The target is a coenzyme Q-binding protein COQ10 START domain-containing protein from Pseudonocardiaceae.

Target sequence: MRSYRFRSTWLVAAAPNLVFGAVVDLAGYPDWWPDVRSVRRIDDDTAELVCRATLPFELVLRLRRAVEDESAGRIRVDLSGDLEGFLAGRITDLGGTTRLEIVQEVVAHKRILRRFDRVARPVFRANHALMMGRGRRGLVAHLTNGI

Starting minibinder sequence: LEEEIEEILGKEFKKYAKEVLKVFKKYGVKVPEDSDDGYYEDDSDETFKEFKKNVVINDNFEENPEIVKELERIFREREKEYKEKVKEAKKRNQ

Co-folded model of the target and the binder:
């Protein structure tokens, strides 16, 4: 089963501690990331997220906190459910702008993506890119308007 | 009915993929294969070492508003076709 690998860089005009705080606050995601439709807390380190971007199906994910090291600017979340793998983040203070680098490597367990894997790959990549664009814009708006 | 809807979406994936790949080709977007991305080790420390070197393998095509507009148009148009086919399938099961 082939994985998907994604890389994104978000430049956010907010202090690094604000970016870190928003990214680790899984329960807050629906407030600023429109593709994250709901979040249900399972325990202190685990939440269930329901995501839907532009494709006509939902992804149900469990996110488990693995690394939250603010002083090092490191974040890691392990994923299970419809996607299995990880998301890792690196926060760098550029002075007035924070750089959030995001790396994701996942295997899709969603049946429609598995069954039609070869033709679905470019479609799912495009869907993910649109979702990440909305996430970046949502986070920027959240941190400039959410006070 | 659920199997038929899944087949409809599967056939639509072929149409989505054709149009998406045209956009990728038009704007020079590279779509890495897993073996081409074998750069990753399955080690979270190795992932962060790459960030320390400030090496970013960039597939951030979502930063290009023209690509975003074309992809959103494709998805909007294909979703309309998908919904029409699902509606027809539901009528046949009445």
């Amino acid at each position: 089963m082939r994985s998907y690998r994604f890389r994104s860089t978000w430049l956010v005009a907010a202090a690094p501690n604000l970016v870190f705080g928003a990214v680790v606050d899984l329960a807050g995601y629906p407030d600023w990331w429109p593709d994250v439709r709901s979040v249900r807390r399972i325990d202190d380190d685990t939440a269930e997220l329901v995501c839907r971007a532009t494709l006509p199906f939902e992804l149900v994910l469990r996110l488990r906190r693995a690394v939250e090291d603010e002083s090092a600017g490191r974040i890691r979340v392990d994923l299970s459910g419809d996607l299995e793998g990880f998301l890792a983040g690196r926060i760098t203070d550029l002075g007035g702008t924070t750089r959030l680098e995001i790396v994701q490597e996942v295997v899709a367990h969603k049946r429609i993506l598995r069954r039609f894997d070869r033709v679905a790959r470019p479609v799912f990549r495009a869907n993910h890119a649109l979702m990440m664009g909305r996430g970046r814009r949502g986070l920027v708006a959240h941190l400039t308007n959410g006070i | 009915l659920e199997e038929e809807i899944e087949e409809i979406l599967g056939k639509e994936f072929k149409k989505y993929a054709k149009e998406v790949l045209k956009v990728f080709k038009k704007y020079g977007v590279k779509v890495p294969e897993d073996s081409d991305d074998g750069y990753y080790e399955d080690d979270s420390d190795e992932t962060f070492k790459e960030f320390k070197k400030n090496v970013v393998i960039n597939d951030n095509f979502e930063e290009n508003p023209e690509i975003v507009k074309e992809l959103e148009r494709i998805f909007r148009e294909r979703e309309k076709e998908y919904k029409e086919k699902v509606k027809e399938a539901k009528k046949r099961n009445q």

All structures and changes in binding here are computed predictions, unconfirmed by measurement.

## Variant 1

Taken as a set, E6L+K14M+L71F+Y82E is predicted to disfavor binding strongly. In the starting design, binder E6 forms salt bridges with target R111 and R115, which leucine cannot make, and binder Y82 rests against target P56. Losing these may matter, but the variant cannot be placed reliably on the target, so its contacts are unknown. The starting design remains the parent, on which the next variant is built.

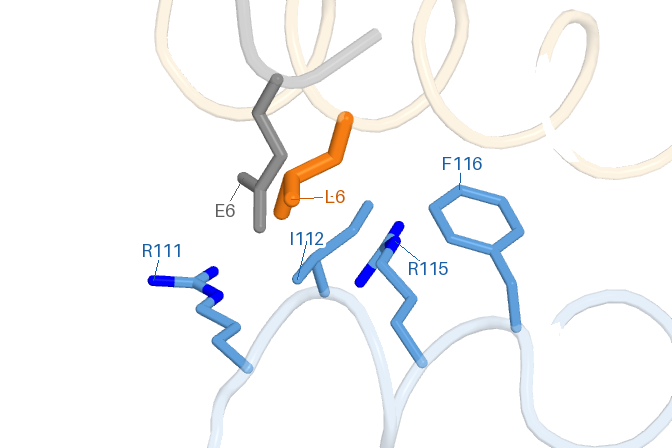
E6L beside target R111, I112, R115 and F116, with the old side chain gray, the new one orange and target residues blue. These views use one predicted model apiece and draw its polar contacts as dashes; the text goes by what most predictions agree on, which may be fewer bonds.

## Variant 2

The Y16S+V56S+E79R variant, modelled in complex with the target, seemingly binds about as well as the parent. Serine 16 of the binder loses target L55 but keeps V123, while position 56 has no lasting contact either way. Binder R79 reaches target P56 but approaches the positive R52, effects that may cancel. The parent stays.

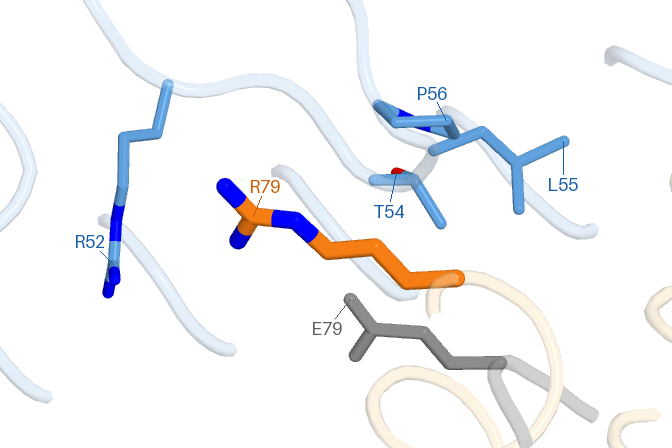
E79R near target R52, T54, L55 and P56.

## Variant 3

Predicted binding after T47I+N60D+E62I is about the same. Binder I47 settles against target F86, and binder I62 adds target G133 to its contact with A129. Binder D60 finds no partner, and its neighbour D59 slips off target R7. The extra nonpolar contact brings no evident net gain, and nothing is carried forward.

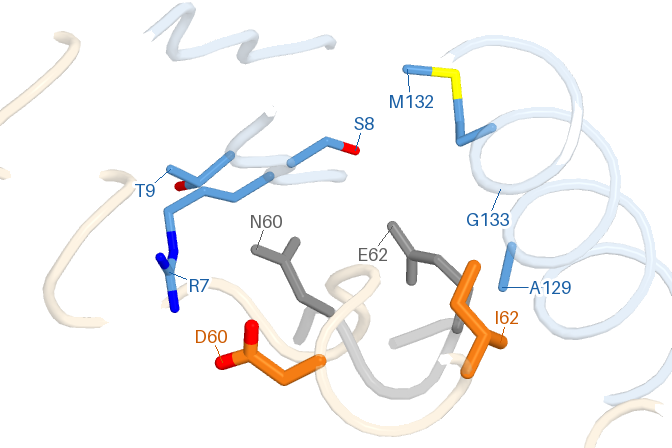
E62I and N60D near target T9, A129 and G133.

## Variant 4

Our calculations indicate that F13L+G38P+S44F+I57F favors complex formation. Where serine had no stable contact, binder F44 lies on target R74, A88 and G89; such small residues as alanine and glycine plausibly leave room for a flat ring. Binder position 57 moves from target R7 to R125, which also gains a salt bridge from binder D34.

Binder L13 keeps only target I112 from the patch that phenylalanine covered, and binder P38 merely grazes the target. The new rings may explain the gain, but no replacement is isolated. All four enter the new parent.

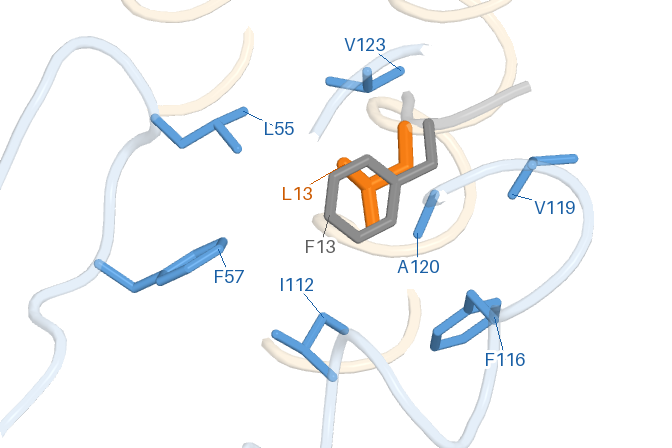
F13L among target I112, F116, A120 and V123.

## Variant 5

Taken as a pair, G10Y+D59F is predicted to disfavor binding. Binder Y10 reaches target F116 and V119, but binder L13 and A17 lose their contacts nearby, perhaps displaced by the ring. Binder F59 gives up aspartate's salt bridge to target R7 and finds nothing in return. Either replacement could be responsible, and neither is kept.

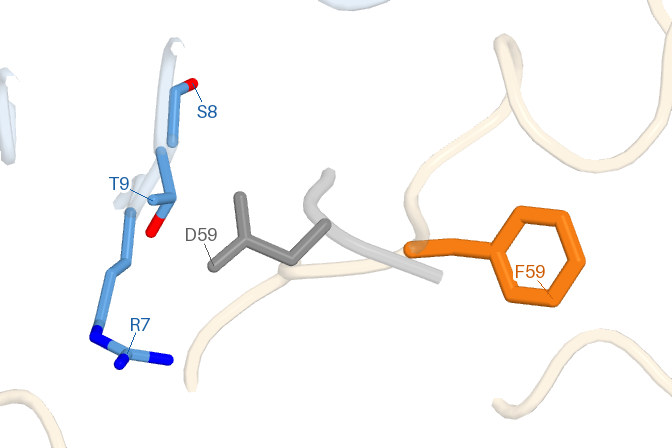
D59F beside target R7, S8 and T9.

## Variant 6

Modelled with the target, the A17I+F44W variant is seemingly a much weaker binder. Binder position 17 trades target V119 for F116 and A120, while position 44 trades target R74 and G89 for R76. The binder shifts, and its E6 and E7 lose their salt bridges to target R115. The larger side chains may not fit the original arrangement. The parent is retained.

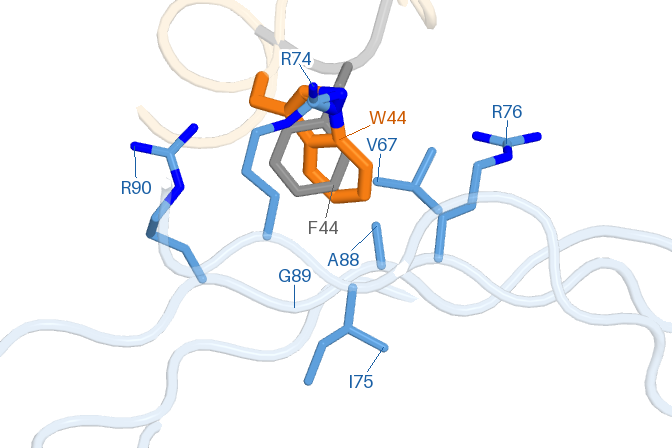
F44W near target R74, R76, A88 and G89.

## Variant 7

Binding after F48A+N54F+D59I+E63M is computed to be roughly unchanged. The binder loses F48's broad contact with the target's strands, along with salt bridges to target R7 and R136. In a shifted pose, however, binder F54 lies against target R5, R7 and R125. Aromatic rings can stack on arginine, which may offset the losses. The parent stays.

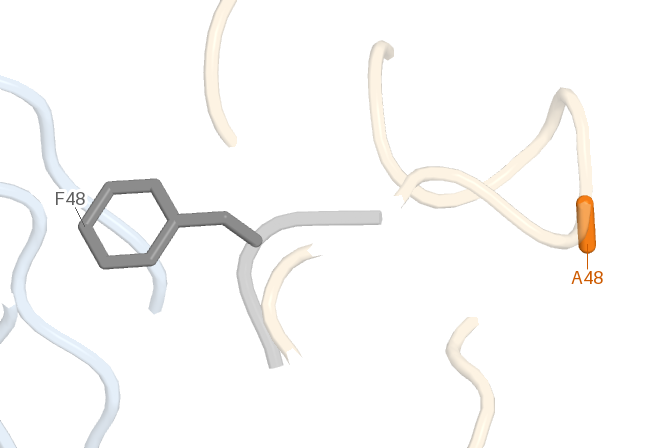
F48A, with the parent laid onto the new pose and no target residue near enough to draw.

## Variant 8

Our calculations indicate that T47I+K52W+N58L is roughly neutral toward complex formation. Binder W52 removes a positive charge near target R90, contacts target R7, E101 and V103, and makes a backbone hydrogen bond with R7. Against this, binder L58 loses asparagine's hydrogen bond to target H128, and position 47 meets target F86 as before. Gains and losses may balance; the set is not kept.

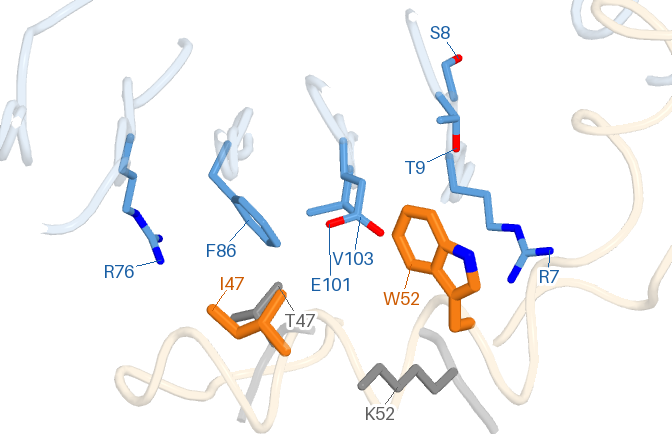
K52W and T47I near target R7, F86, E101 and V103.

## Variant 9

Taken together, L13Y+Y40R+F48R appears in the model to disfavor binding strongly. Binder Y13 adds target L113 and A120, and position 40 remains peripheral. Binder R48 abandons the strand surface that phenylalanine covered and sits near target R99. Since alanine at 48 is tolerated in variant 7, charge repulsion may matter more than the missing ring, although the accompanying replacements differ. The parent stands.

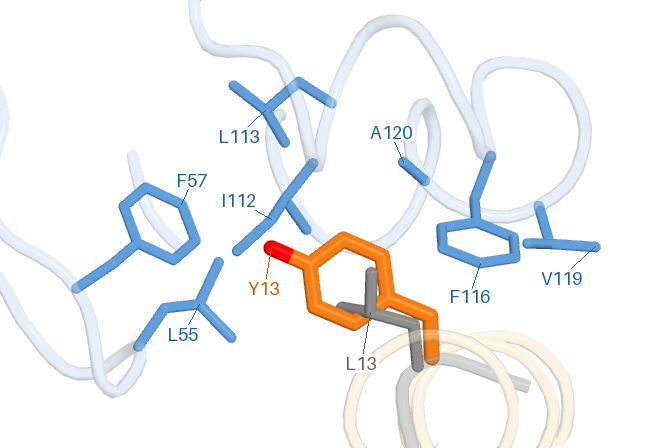
L13Y among target I112, L113, F116 and A120.

## Variant 10

The D37E+D59N variant, modelled in complex with the target, is seemingly a stronger binder. Binder N59 exchanges the salt bridge to target R7 for a backbone-to-backbone hydrogen bond with it. It also hydrogen-bonds to target S8 and H128 and nestles against F6 and A129. A neutral amide both donates and accepts hydrogen bonds and is easier to bury than a carboxylate, which may suit this site.

Binder E37 adds a backbone hydrogen bond to target R5 and may share the credit. This variant becomes the parent.

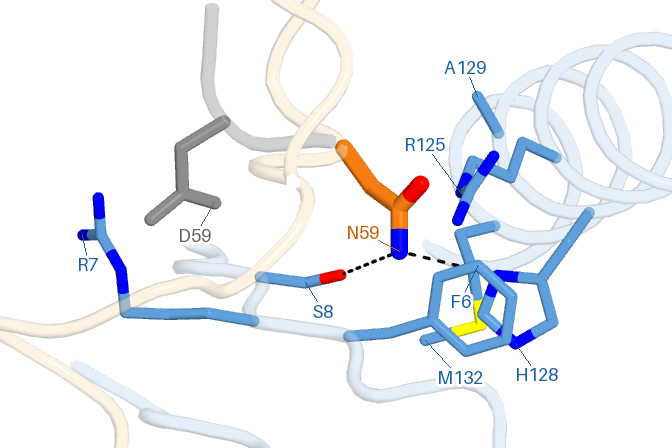
D59N among target F6, R7, S8, H128 and A129.

## Variant 11

Binding after F44S+F57I+N59D, which restores three starting residues, is predicted to be weaker. Binder S44 only brushes target R74, and binder I57 loses the backbone hydrogen bonds to target R5 and R7 and the contacts with F6 and R125. Binder D59 regains its salt bridge to target R7 but loses asparagine's hydrogen bonds, apparently a poor exchange in this combination. The parent is kept.

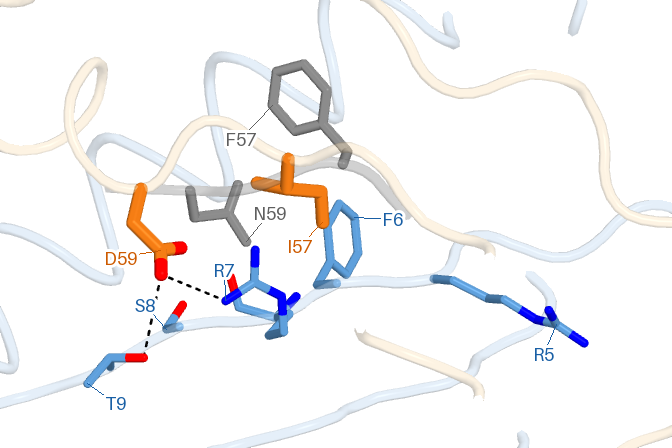
N59D and F57I along target R5 to T9, with the parent laid onto the new pose.

## Variant 12

Our calculations indicate that F24R+F57K+E62V+E79R strongly disfavors complex formation. It removes binder rings that rest on target A126, F6 and R125, and glutamates that pair with target R52, R136 and R137. No dependable pose emerges, so new contacts cannot explain the result, though added positive charge plausibly suits this arginine-rich surface poorly. The parent stays.

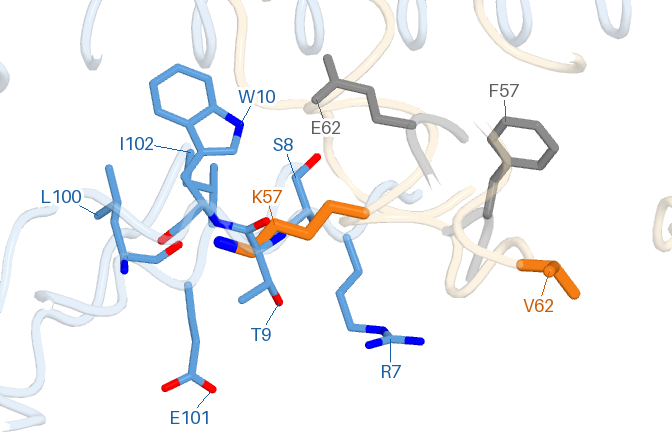
F57K and E62V, with the variant laid onto the parent's pose, near target R7, S8, T9 and E101.

## Variant 13

Taken as a pair, E7I+D45N is predicted to disfavor binding. Binder I7 loses the salt bridge to target R115. Binder N45 replaces salt bridges to target R74 and R90 with a hydrogen bond to R90. Poorer charge pairing is a likely cause, perhaps chiefly at 45, since variant 2 loses the E7 bridge without net cost. Neither replacement is kept.

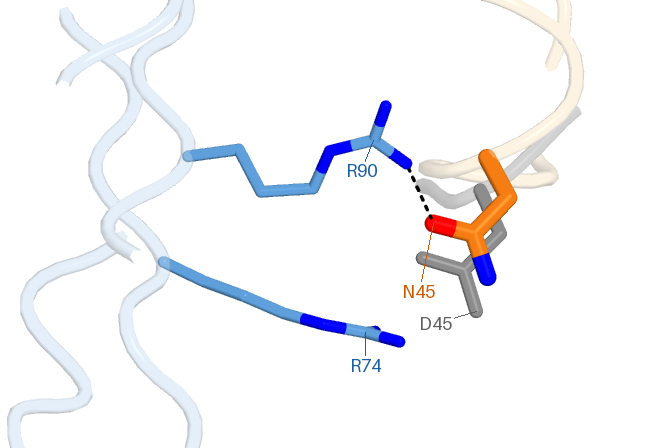
D45N beside target R74 and R90.

## Variant 14

The modelled A17E+F57M variant is seemingly a far weaker binder. Binder E17 still touches target V119, but now sets a charge against a nonpolar side chain. Binder M57 loses both the packing and the backbone pairing of phenylalanine, and binder E37 and Y39 lose backbone hydrogen bonds too. The ring may help hold the loop in place, though its effect is not isolated. The parent is unchanged.

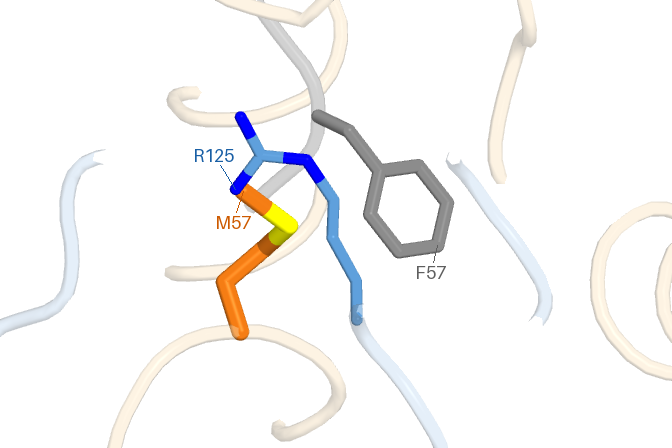
F57M near target R125, with the parent laid onto the new pose.

## Variant 15

Predicted binding after K52D+E62V+R78F is stronger. Binder K52 pairs with target E101 but lies near the positive R90; D52 instead forms a salt bridge with target R7. Binder V62 trades salt bridges to target R136 and R137 for nonpolar contact with A129 and L130. Binder F78 covers target L55 and P56, where arginine had no stable contact.

Better matching of charge and nonpolar surface may explain the gain. E62V also occurs in variant 12, so it does not ensure improvement. All three replacements are kept.

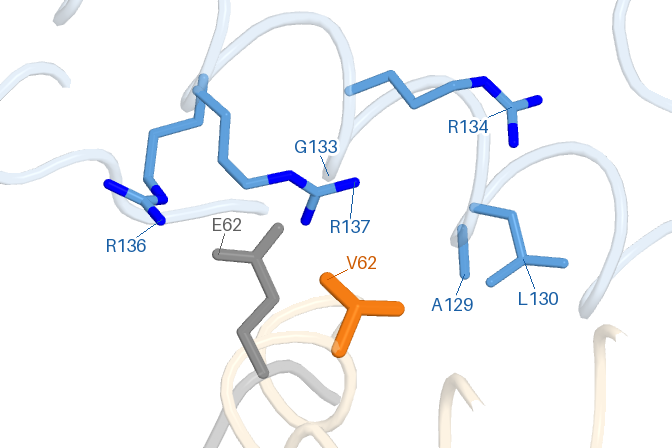
E62V near target A129, L130, R136 and R137.

## What the target wants

The best design is variant 15, which carries F13L+D37E+G38P+S44F+K52D+I57F+D59N+E62V+R78F and is predicted to bind far better than the start, with a confidently modelled interface.

Final sequence: LEEEIEEILGKELKKYAKEVLKVFKKYGVKVPEDSDEPYYEDDFDETFKEFDKNVVFNNNFVENPEIVKELERIFREFEKEYKEKVKEAKKRNQ

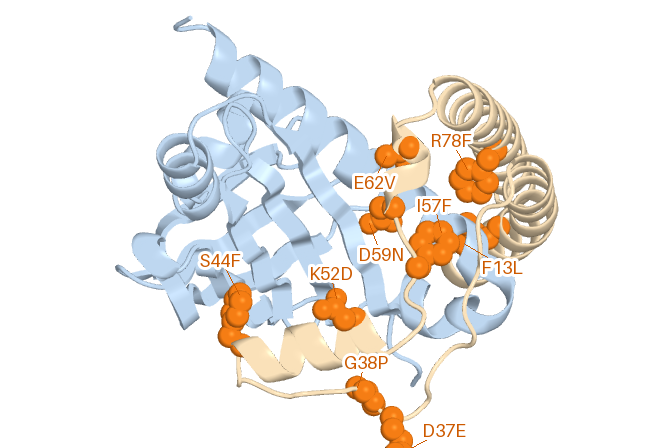
The final complex, with the target pale blue, the binder pale orange and side chains that differ from the start as orange spheres.

The predictions favor nonpolar side chains against the target's helices and the adjoining loop. Binder L9, L13, A17, V20 and F24 cover the target from I112 to A126, while binder V62, L71, F75 and F78 cover the surface around target L55, P56, A129 and L130. On the strands, they favor phenylalanine at binder 44, 48 and 51, over target F86, A88, G89 and V103. Along target F6 to S8, they favor binder F57 and N59, a ring and a neutral amide that accompany backbone pairing with target R7.

Around these patches, the predictions favor acids facing arginines: binder E6 and E7 at target R115, binder D34 at target R125, binder D45 at target R74, and binder D52 at target R7.

They disfavor sets that bring several positive charges toward the target, replace binder F57, make position 44 much smaller or larger, or put bulk or charge at 17. Because every variant combines replacements, these preferences are inferences about individual positions.